# Fitting a nanobody to hydroxymyristoyl-ACP dehydratase

A tyrosine sits in a loop of our target, hydroxymyristoyl-ACP dehydratase from Gammaproteobacteria, just where two loops of the starting nanobody come together. Every structure and outcome here comes from computation, and none has been checked by experiment.

Target sequence: MMLPVFLNPPAISKYSLQLSFTLSKDLFWFAGHFPEQAIFPGVAQIDWVMHYAQTYFNITAFGGIDVVKFQSPLCPEDDVVLTIDWLFEKNKLKFEYAKSNKIASTGQINL

Starting nanobody: QVQLQESGGGLVQPGGSLRLSCAASGTDFSEHRMGWYRQAPGKERELVASIFTSVNTIYAESVEGRFTISRDNVKNTLYLQMNSLKPEDTAMYYCRDKVADSWGQGTQVTVSS

Structure prediction before any mutation:
Amino acid sequence: MMLPVFLNPPAISKYSLQLSFTLSKDLFWFAGHFPEQAIFPGVAQIDWVMHYAQTYFNITAFGGIDVVKFQSPLCPEDDVVLTIDWLFEKNKLKFEYAKSNKIASTGQINL
Amino acid sequence: QVQLQESGGGLVQPGGSLRLSCAASGTDFSEHRMGWYRQAPGKERELVASIFTSVNTIYAESVEGRFTISRDNVKNTLYLQMNSLKPEDTAMYYCRDKVADSWGQGTQVTVSS
Repeated sequence: MMLPVFLNPPAISKYSLQLSFTLSKDLFWFAGHFPEQAIFPGVAQIDWVMHYAQTYFNITAFGGIDVVKFQSPLCPEDDVVLTIDWLFEKNKLKFEYAKSNKIASTGQINL
Repeated sequence: QVQLQESGGGLVQPGGSLRLSCAASGTDFSEHRMGWYRQAPGKERELVASIFTSVNTIYAESVEGRFTISRDNVKNTLYLQMNSLKPEDTAMYYCRDKVADSWGQGTQVTVSS
């Protein structure tokens, strides 16, 4: 799986992750697109959330997407902060992708 | 059941300072990411600042450099030090436990001459 290179060491706690990275223009999802039209797809955003949930929380379950909102596109060379919260008591993951301190995407995943 | 109780709001003149507190109970506070949000009249609730279990913080651009979020994991208390207050900081301020997905009742901050 193609993954980003972190700008800072990950912030990691028992129930939360914060990851900072640049969306490299060389990610394969951007290939074959004009640069101003390339978008990091919603399915890839979910895949990265589940990858990091597995890596840091040992979560392997996926019971579907409860809610997702793609409010603005994530584009090549954007600096992005991904935050994942494990709502253990509710058996859910909440995630937020932000750029320029503004939410670009949010979602909840059932485990 | 998580309970979050904000305090420290009030009326202050422009340029003044306030310190908000949020006492948390019924939660594993030291392990939970916490945040302050605000809602001004006629506006949507917005993030002001969030803090991990330690020193990692995020600030809204409008408050960066003026506000400081902090936490005391022994006292289970979240803080927001607000300096150089402006009229546009007037809002109801809410404490949130982002892991339990719980909100406090809010404390009013009013900045006016």

Numbering runs sequentially along each chain, with no antibody scheme. The tyrosine is target Y15, met by the binder's CDR1 and CDR3. CDR2 lies against the target between A11 and Q18, and the site also includes charged target residues D85, K90 and K94.

All mutations are in the binder. Each mutant is built on and compared with the reference, the best design so far.

## 1. K to G at position 98

Binder K98, in CDR3, only grazes target D85, L87 and E96. Should we prioritize a glycine here?

Prediction: No, binding falls sharply.

Glycine stays marginally near D85 and L87, but in CDR1, binder H32 leaves target Y15, and in CDR2, T53 leaves target S13. Removing the side chain may loosen CDR3 and unsettle neighboring loops.

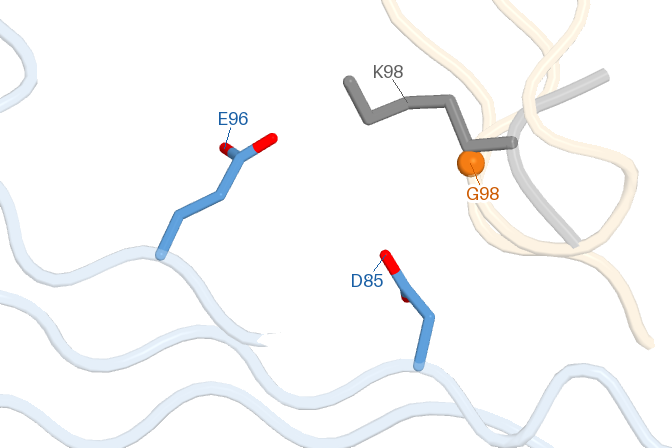
K to G at position 98 near target D85 and E96, with the old side chain gray, the new orange and the target blue. Only one of the repeated predictions is pictured each time, with dashes for its possible hydrogen bonds; the text counts only contacts that most of the models share.

## 2. D to Y at position 101

Binder D101, in CDR3, forms salt bridges with target K90 and K94. Does tyrosine improve or worsen binding?

Prediction: It worsens it.

The tyrosine packs against target L87 and both lysines and hydrogen-bonds to Q108. These contacts apparently cannot replace a negative charge beside positive ones. The starting design remains the reference.

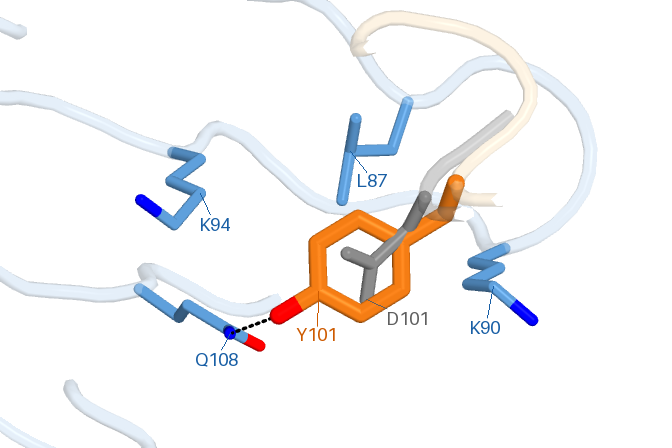
D to Y at position 101, with target L87, K90, K94 and Q108.

## 3. R to P at position 33

Binder R33, in CDR1, rests against target S16 and T83 and makes a salt bridge with D85. Is the proline mutant a better binder?

Prediction: No, it is a much poorer one.

Proline keeps only S16. Binder K98 takes over the bridge to D85, but binder E31 and H32 lose their packing on target Y15. Proline probably costs both arginine's reach and the shape of CDR1.

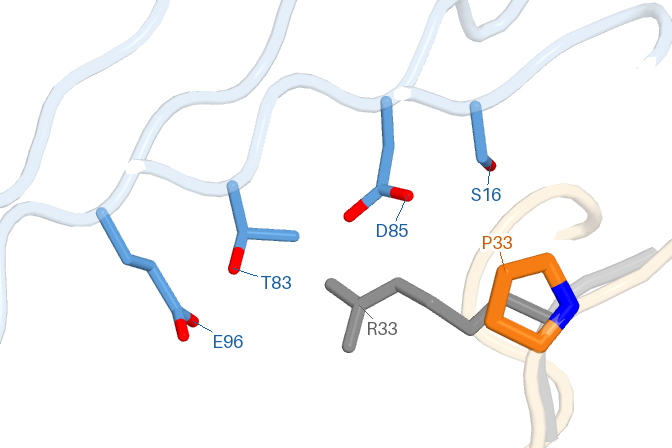
R to P at position 33, with target S16, T83, D85 and E96.

## 4. N to A at position 56

Binder N56, in CDR2, lies against target A11. Suppose it becomes alanine: does binding drop?

Prediction: Yes, it drops.

Alanine scarcely reaches target A11 or Q18. Binder R33 gains hydrogen bonds, but binder F52 loses target Q18 and T53 loses target S13, suggesting that CDR2 sits less snugly in this setting.

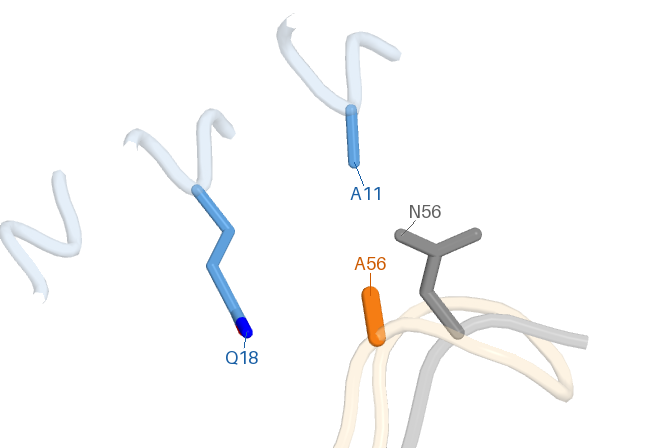
N to A at position 56, with target A11 and Q18.

## 5. K to F at position 98

Return to binder K98 and its faint contacts with target D85, L87 and E96. Does phenylalanine deserve priority?

Prediction: Yes, binding rises.

The ring itself only brushes D85 and L87, so the contacts do not explain the gain. Perhaps it steadies CDR3. This mutant becomes the reference.

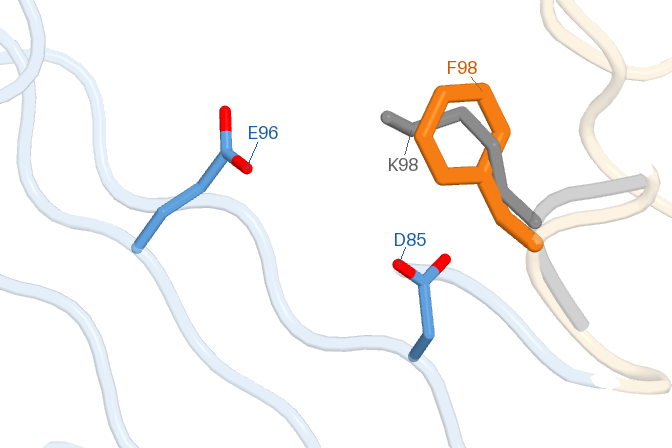
K to F at position 98, with target D85 and E96.

## 6. F to V at position 98

Binder F98 sits at the fringe of target D85 and L87. Does valine help or hurt?

Prediction: It hurts binding.

Valine packs against D85, but binder D101 loses its bridge to target K94, and binder R33 leaves target S16 and approaches K94, a like charge. Being hydrophobic seems insufficient here; shape may matter too.

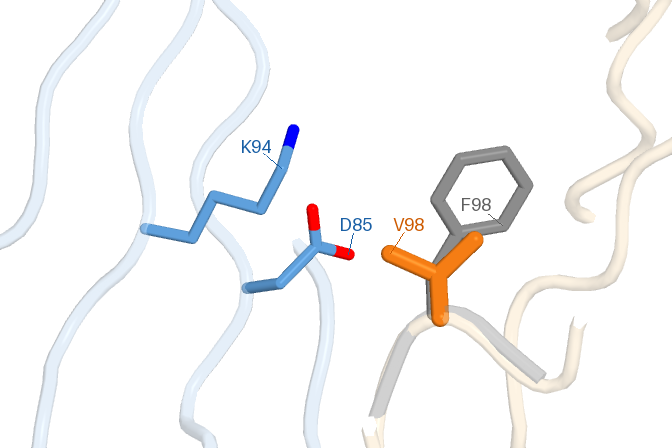
F to V at position 98, with target D85 and K94.

## 7. I to F at position 58

In the reference, binder I58 of CDR2 makes only glancing contact with target Q18. Does phenylalanine make a better binder?

Prediction: No, the two are about on par.

The ring reaches target N101, with no clear benefit. This position appears to have room to spare, and the reference keeps isoleucine.

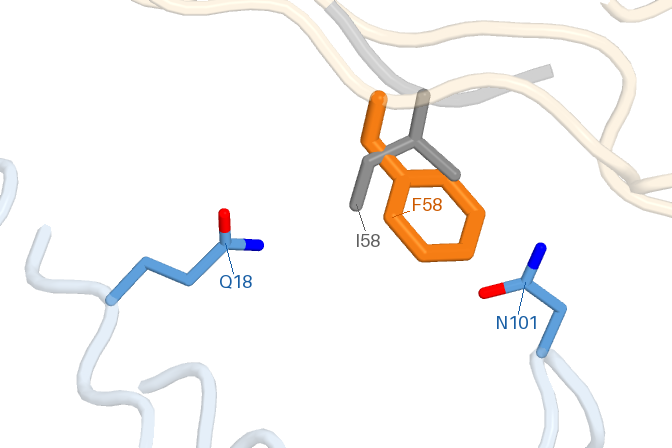
I to F at position 58, with target Q18 and N101.

## 8. H to A at position 32

Binder H32, in CDR1, leans on target Y15. If alanine replaces it, is binding expected to fall?

Prediction: Yes, it falls.

Alanine has no lasting contact with the target, and binder R33 slips off target S16. Binder E31 gains hydrogen bonds to target S13 and K14, but these apparently do not make up for losing a ring against the tyrosine.

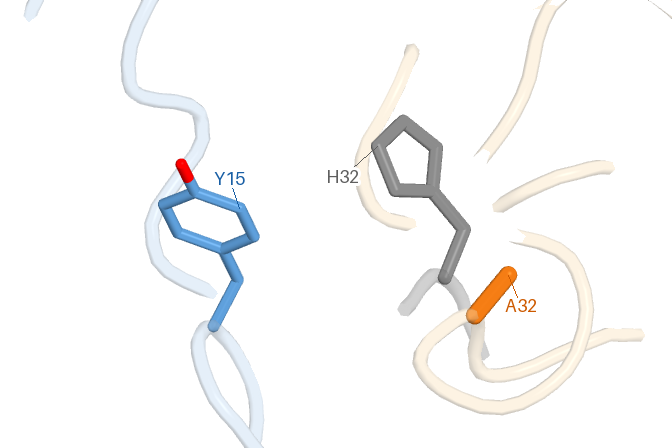
H to A at position 32, with target Y15.

## 9. F to R at position 98

Binder F98 hardly touches target L87 or the acidic D85. Should an arginine mutant go to the front of the queue?

Prediction: No, binding falls steeply.

Arginine does form salt bridges, with target D85 and E96. Meanwhile binder D101 loses target K94, binder R33 loses target S16, and binder F52 loses target Q18. The new pairing may pull the nanobody out of a better fit.

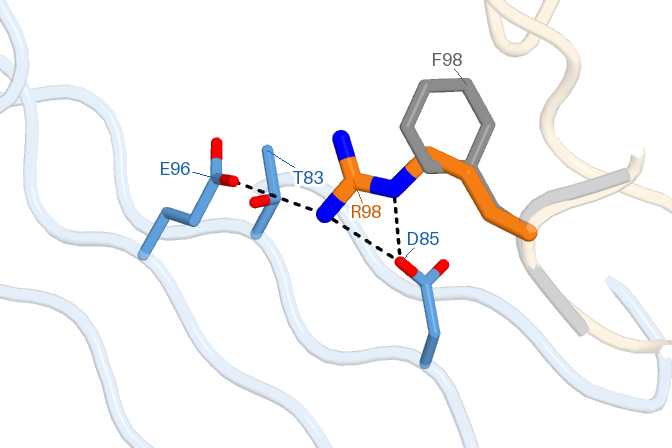
F to R at position 98, with target T83, D85 and E96.

## 10. D to Y at position 101

With F98 in the binder, D101 touches target L87 as well as bridging to K90 and K94. In this setting, does tyrosine strengthen or weaken binding?

Prediction: It weakens it.

Tyrosine again lies against L87, K90 and K94 and hydrogen-bonds to target Q108. Binder R96 is no longer close to the like-charged K94, yet the mutant still loses. The same result in both settings suggests that the salt bridges matter.

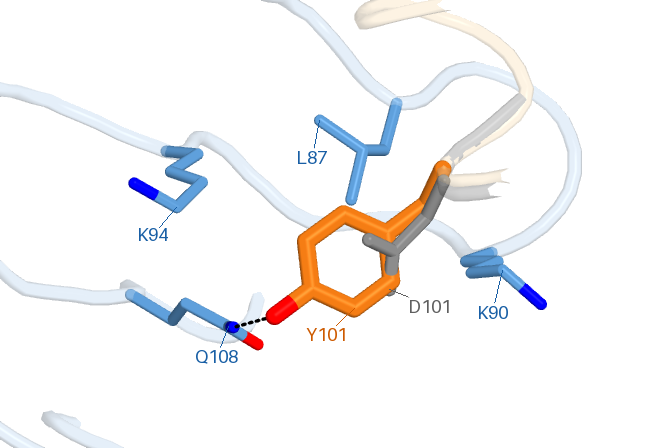
D to Y at position 101 in the F98 binder, with target L87, K90, K94 and Q108.

## 11. V to K at position 99

Binder V99, in CDR3, packs against target Y15. Would the lysine mutant outdo the reference?

Prediction: No, it binds far more poorly.

Lysine keeps Y15 and adds a salt bridge to target E89, so the contacts alone do not account for the loss. One possibility is the cost of taking water away from a charged side chain in a spot suited to a compact, nonpolar one.

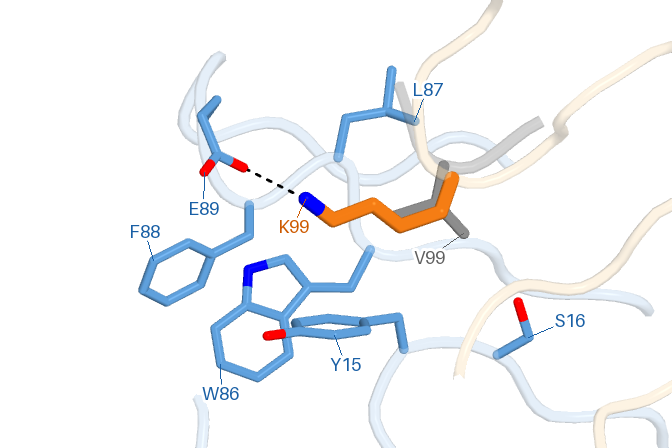
V to K at position 99, with target Y15, S16, W86, L87, F88 and E89.

## 12. F to L at position 52

Binder F52, in CDR2, covers target A11, S13, S16, L17 and Q18. Put leucine there: does binding drop?

Prediction: No, it rises.

Leucine keeps all but S13, and binder E31 gains hydrogen bonds from its backbone to target S13 and to the backbone of target K14. Such bonds also appear in poorer mutants, so the likelier cause is that leucine fits this surface better. This is our new reference.

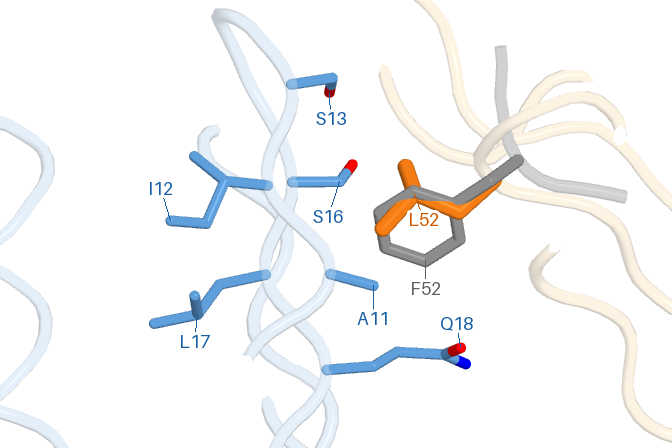
F to L at position 52, with target A11, I12, S13, S16, L17 and Q18.

## 13. N to A at position 56

Binder N56 still rests on target A11, but the reference now carries L52 and F98. Is alanine worth prioritizing here?

Prediction: Yes, binding rises.

Alanine packs against target Q18, which binder L52 gives up. The backbone of binder T57 hydrogen-bonds to Q18, and framework residue E64 hydrogen-bonds to target N101.

Why the reversal from mutant 4? Plausibly the smaller neighbor at 52 lets CDR2 settle differently, although position 98 has also changed. The reference now carries A56 as well.

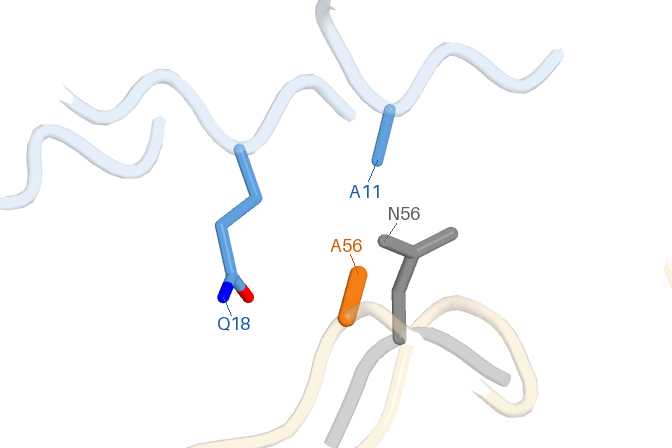
N to A at position 56 in the L52, F98 binder, with target A11 and Q18.

## 14. F to H at position 98

Binder F98 still only skims target D85 and L87. Is histidine better or worse for binding?

Prediction: Neither; it looks about neutral.

Histidine makes the same faint contacts, and F98 stays. The common thread at this position seems to be a flat ring, which may support the loop more than it grips the target.

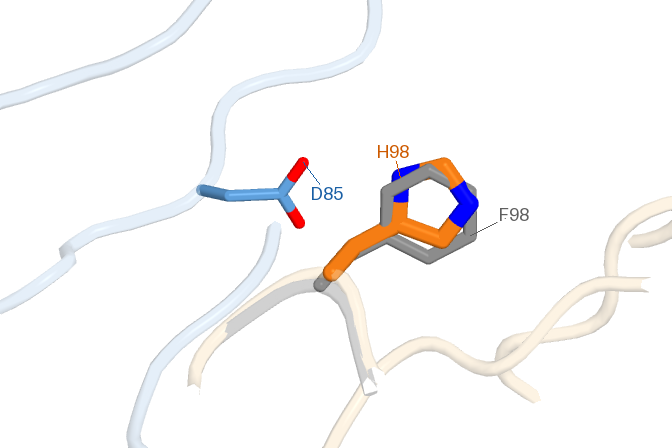
F to H at position 98, with target D85.

## 15. R to N at position 33

Binder R33 now lies on target T83 and keeps its salt bridge with D85. Is the asparagine version the stronger binder?

Prediction: No, it fares far worse.

This mutant has no reliably placed complex, so we cannot read its contacts. Asparagine, like proline, is short and uncharged, which suggests that arginine's reach to D85 helps anchor the nanobody.

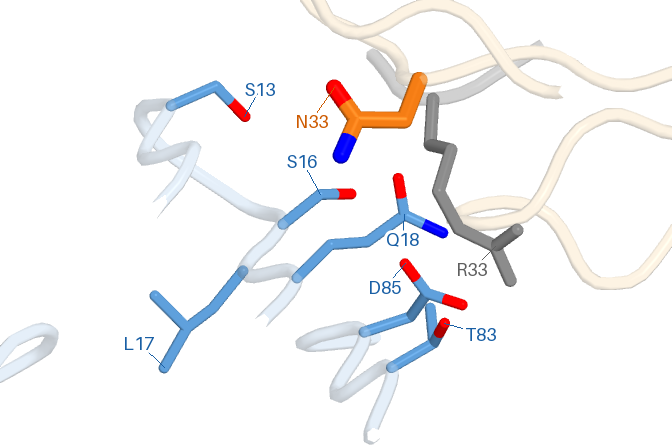
R to N at position 33, with target S13, S16, L17, Q18, T83 and D85.

## 16. L to I at position 52

Binder L52 sits against target A11, S16 and L17. Assume its isomer, isoleucine, takes over: does binding decline?

Prediction: Yes, it declines.

Isoleucine trades A11 for target Q18, while binder A56 and T57 both lose their hold on Q18. Branching closer to the backbone probably disturbs how CDR2 lies. Leucine stays.

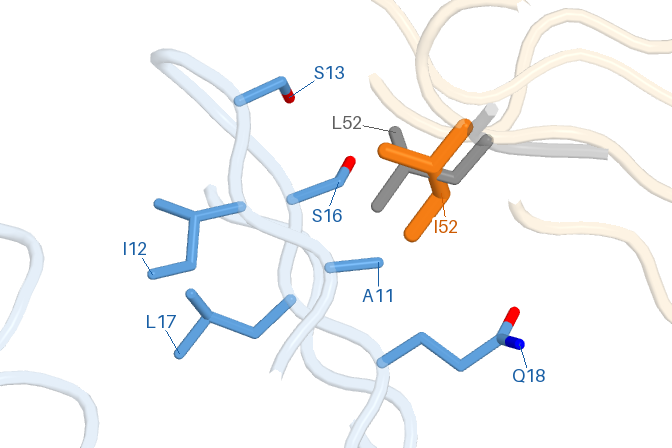
L to I at position 52, with target A11, I12, S13, S16, L17 and Q18.

## 17. T to Y at position 57

Binder T57, in CDR2, hydrogen-bonds to target Q18 through its backbone. Should we prioritize tyrosine?

Prediction: No, binding falls.

The backbone bond survives and the ring gains no contact, leaving the loss unexplained. Threonine may simply hold the local backbone in a better shape.

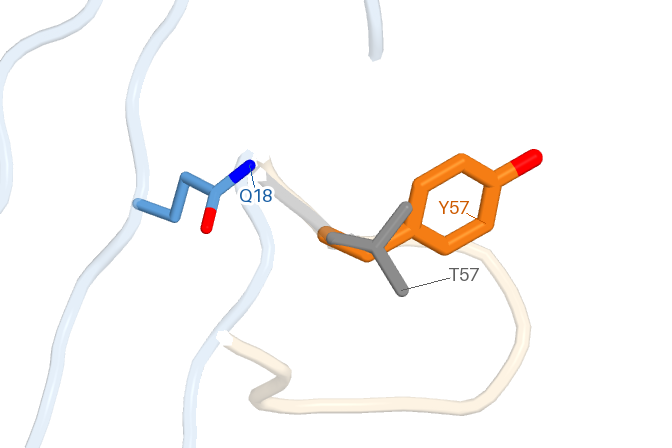
T to Y at position 57, with target Q18.

## What this target wants

The best design is mutant 13, which carries K to F at position 98, F to L at position 52 and N to A at position 56. Its interface is modelled with confidence, and it is predicted to bind far better than the start.

Final nanobody: QVQLQESGGGLVQPGGSLRLSCAASGTDFSEHRMGWYRQAPGKERELVASILTSVATIYAESVEGRFTISRDNVKNTLYLQMNSLKPEDTAMYYCRDFVADSWGQGTQVTVSS

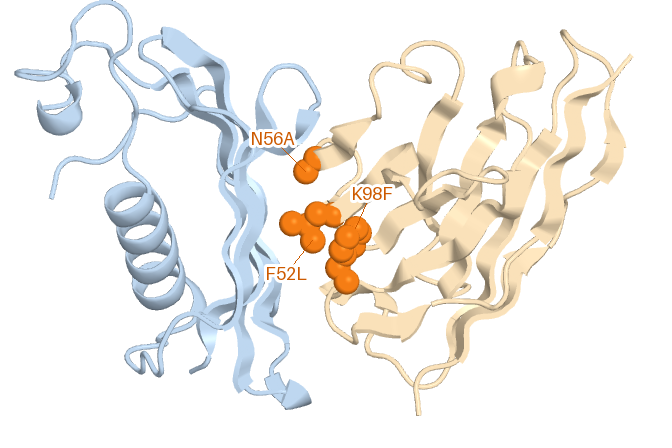
The final complex, with the target pale blue, the binder pale orange and the side chains that differ from the start as orange spheres.

The predictions favor keeping two charged anchors on the binder: R33 for target D85, and D101 for target K90 and K94. Around target Y15, they favor the ring of binder H32 and the small, nonpolar V99, which also meets target F88.

In CDR2, they favor leucine at 52 against target A11, S16 and L17. With L52 and F98 present, alanine at 56 suits target Q18, alongside threonine at 57. Position 58 accepts isoleucine or phenylalanine. In CDR3, position 98 does best with a ring, phenylalanine or histidine, despite little direct contact.

They disfavor giving up either anchor, placing glycine or valine at 98, and putting isoleucine at 52 or tyrosine at 57. They also weigh heavily against arginine at 98 and lysine at 99, even though each finds an acidic partner on the target.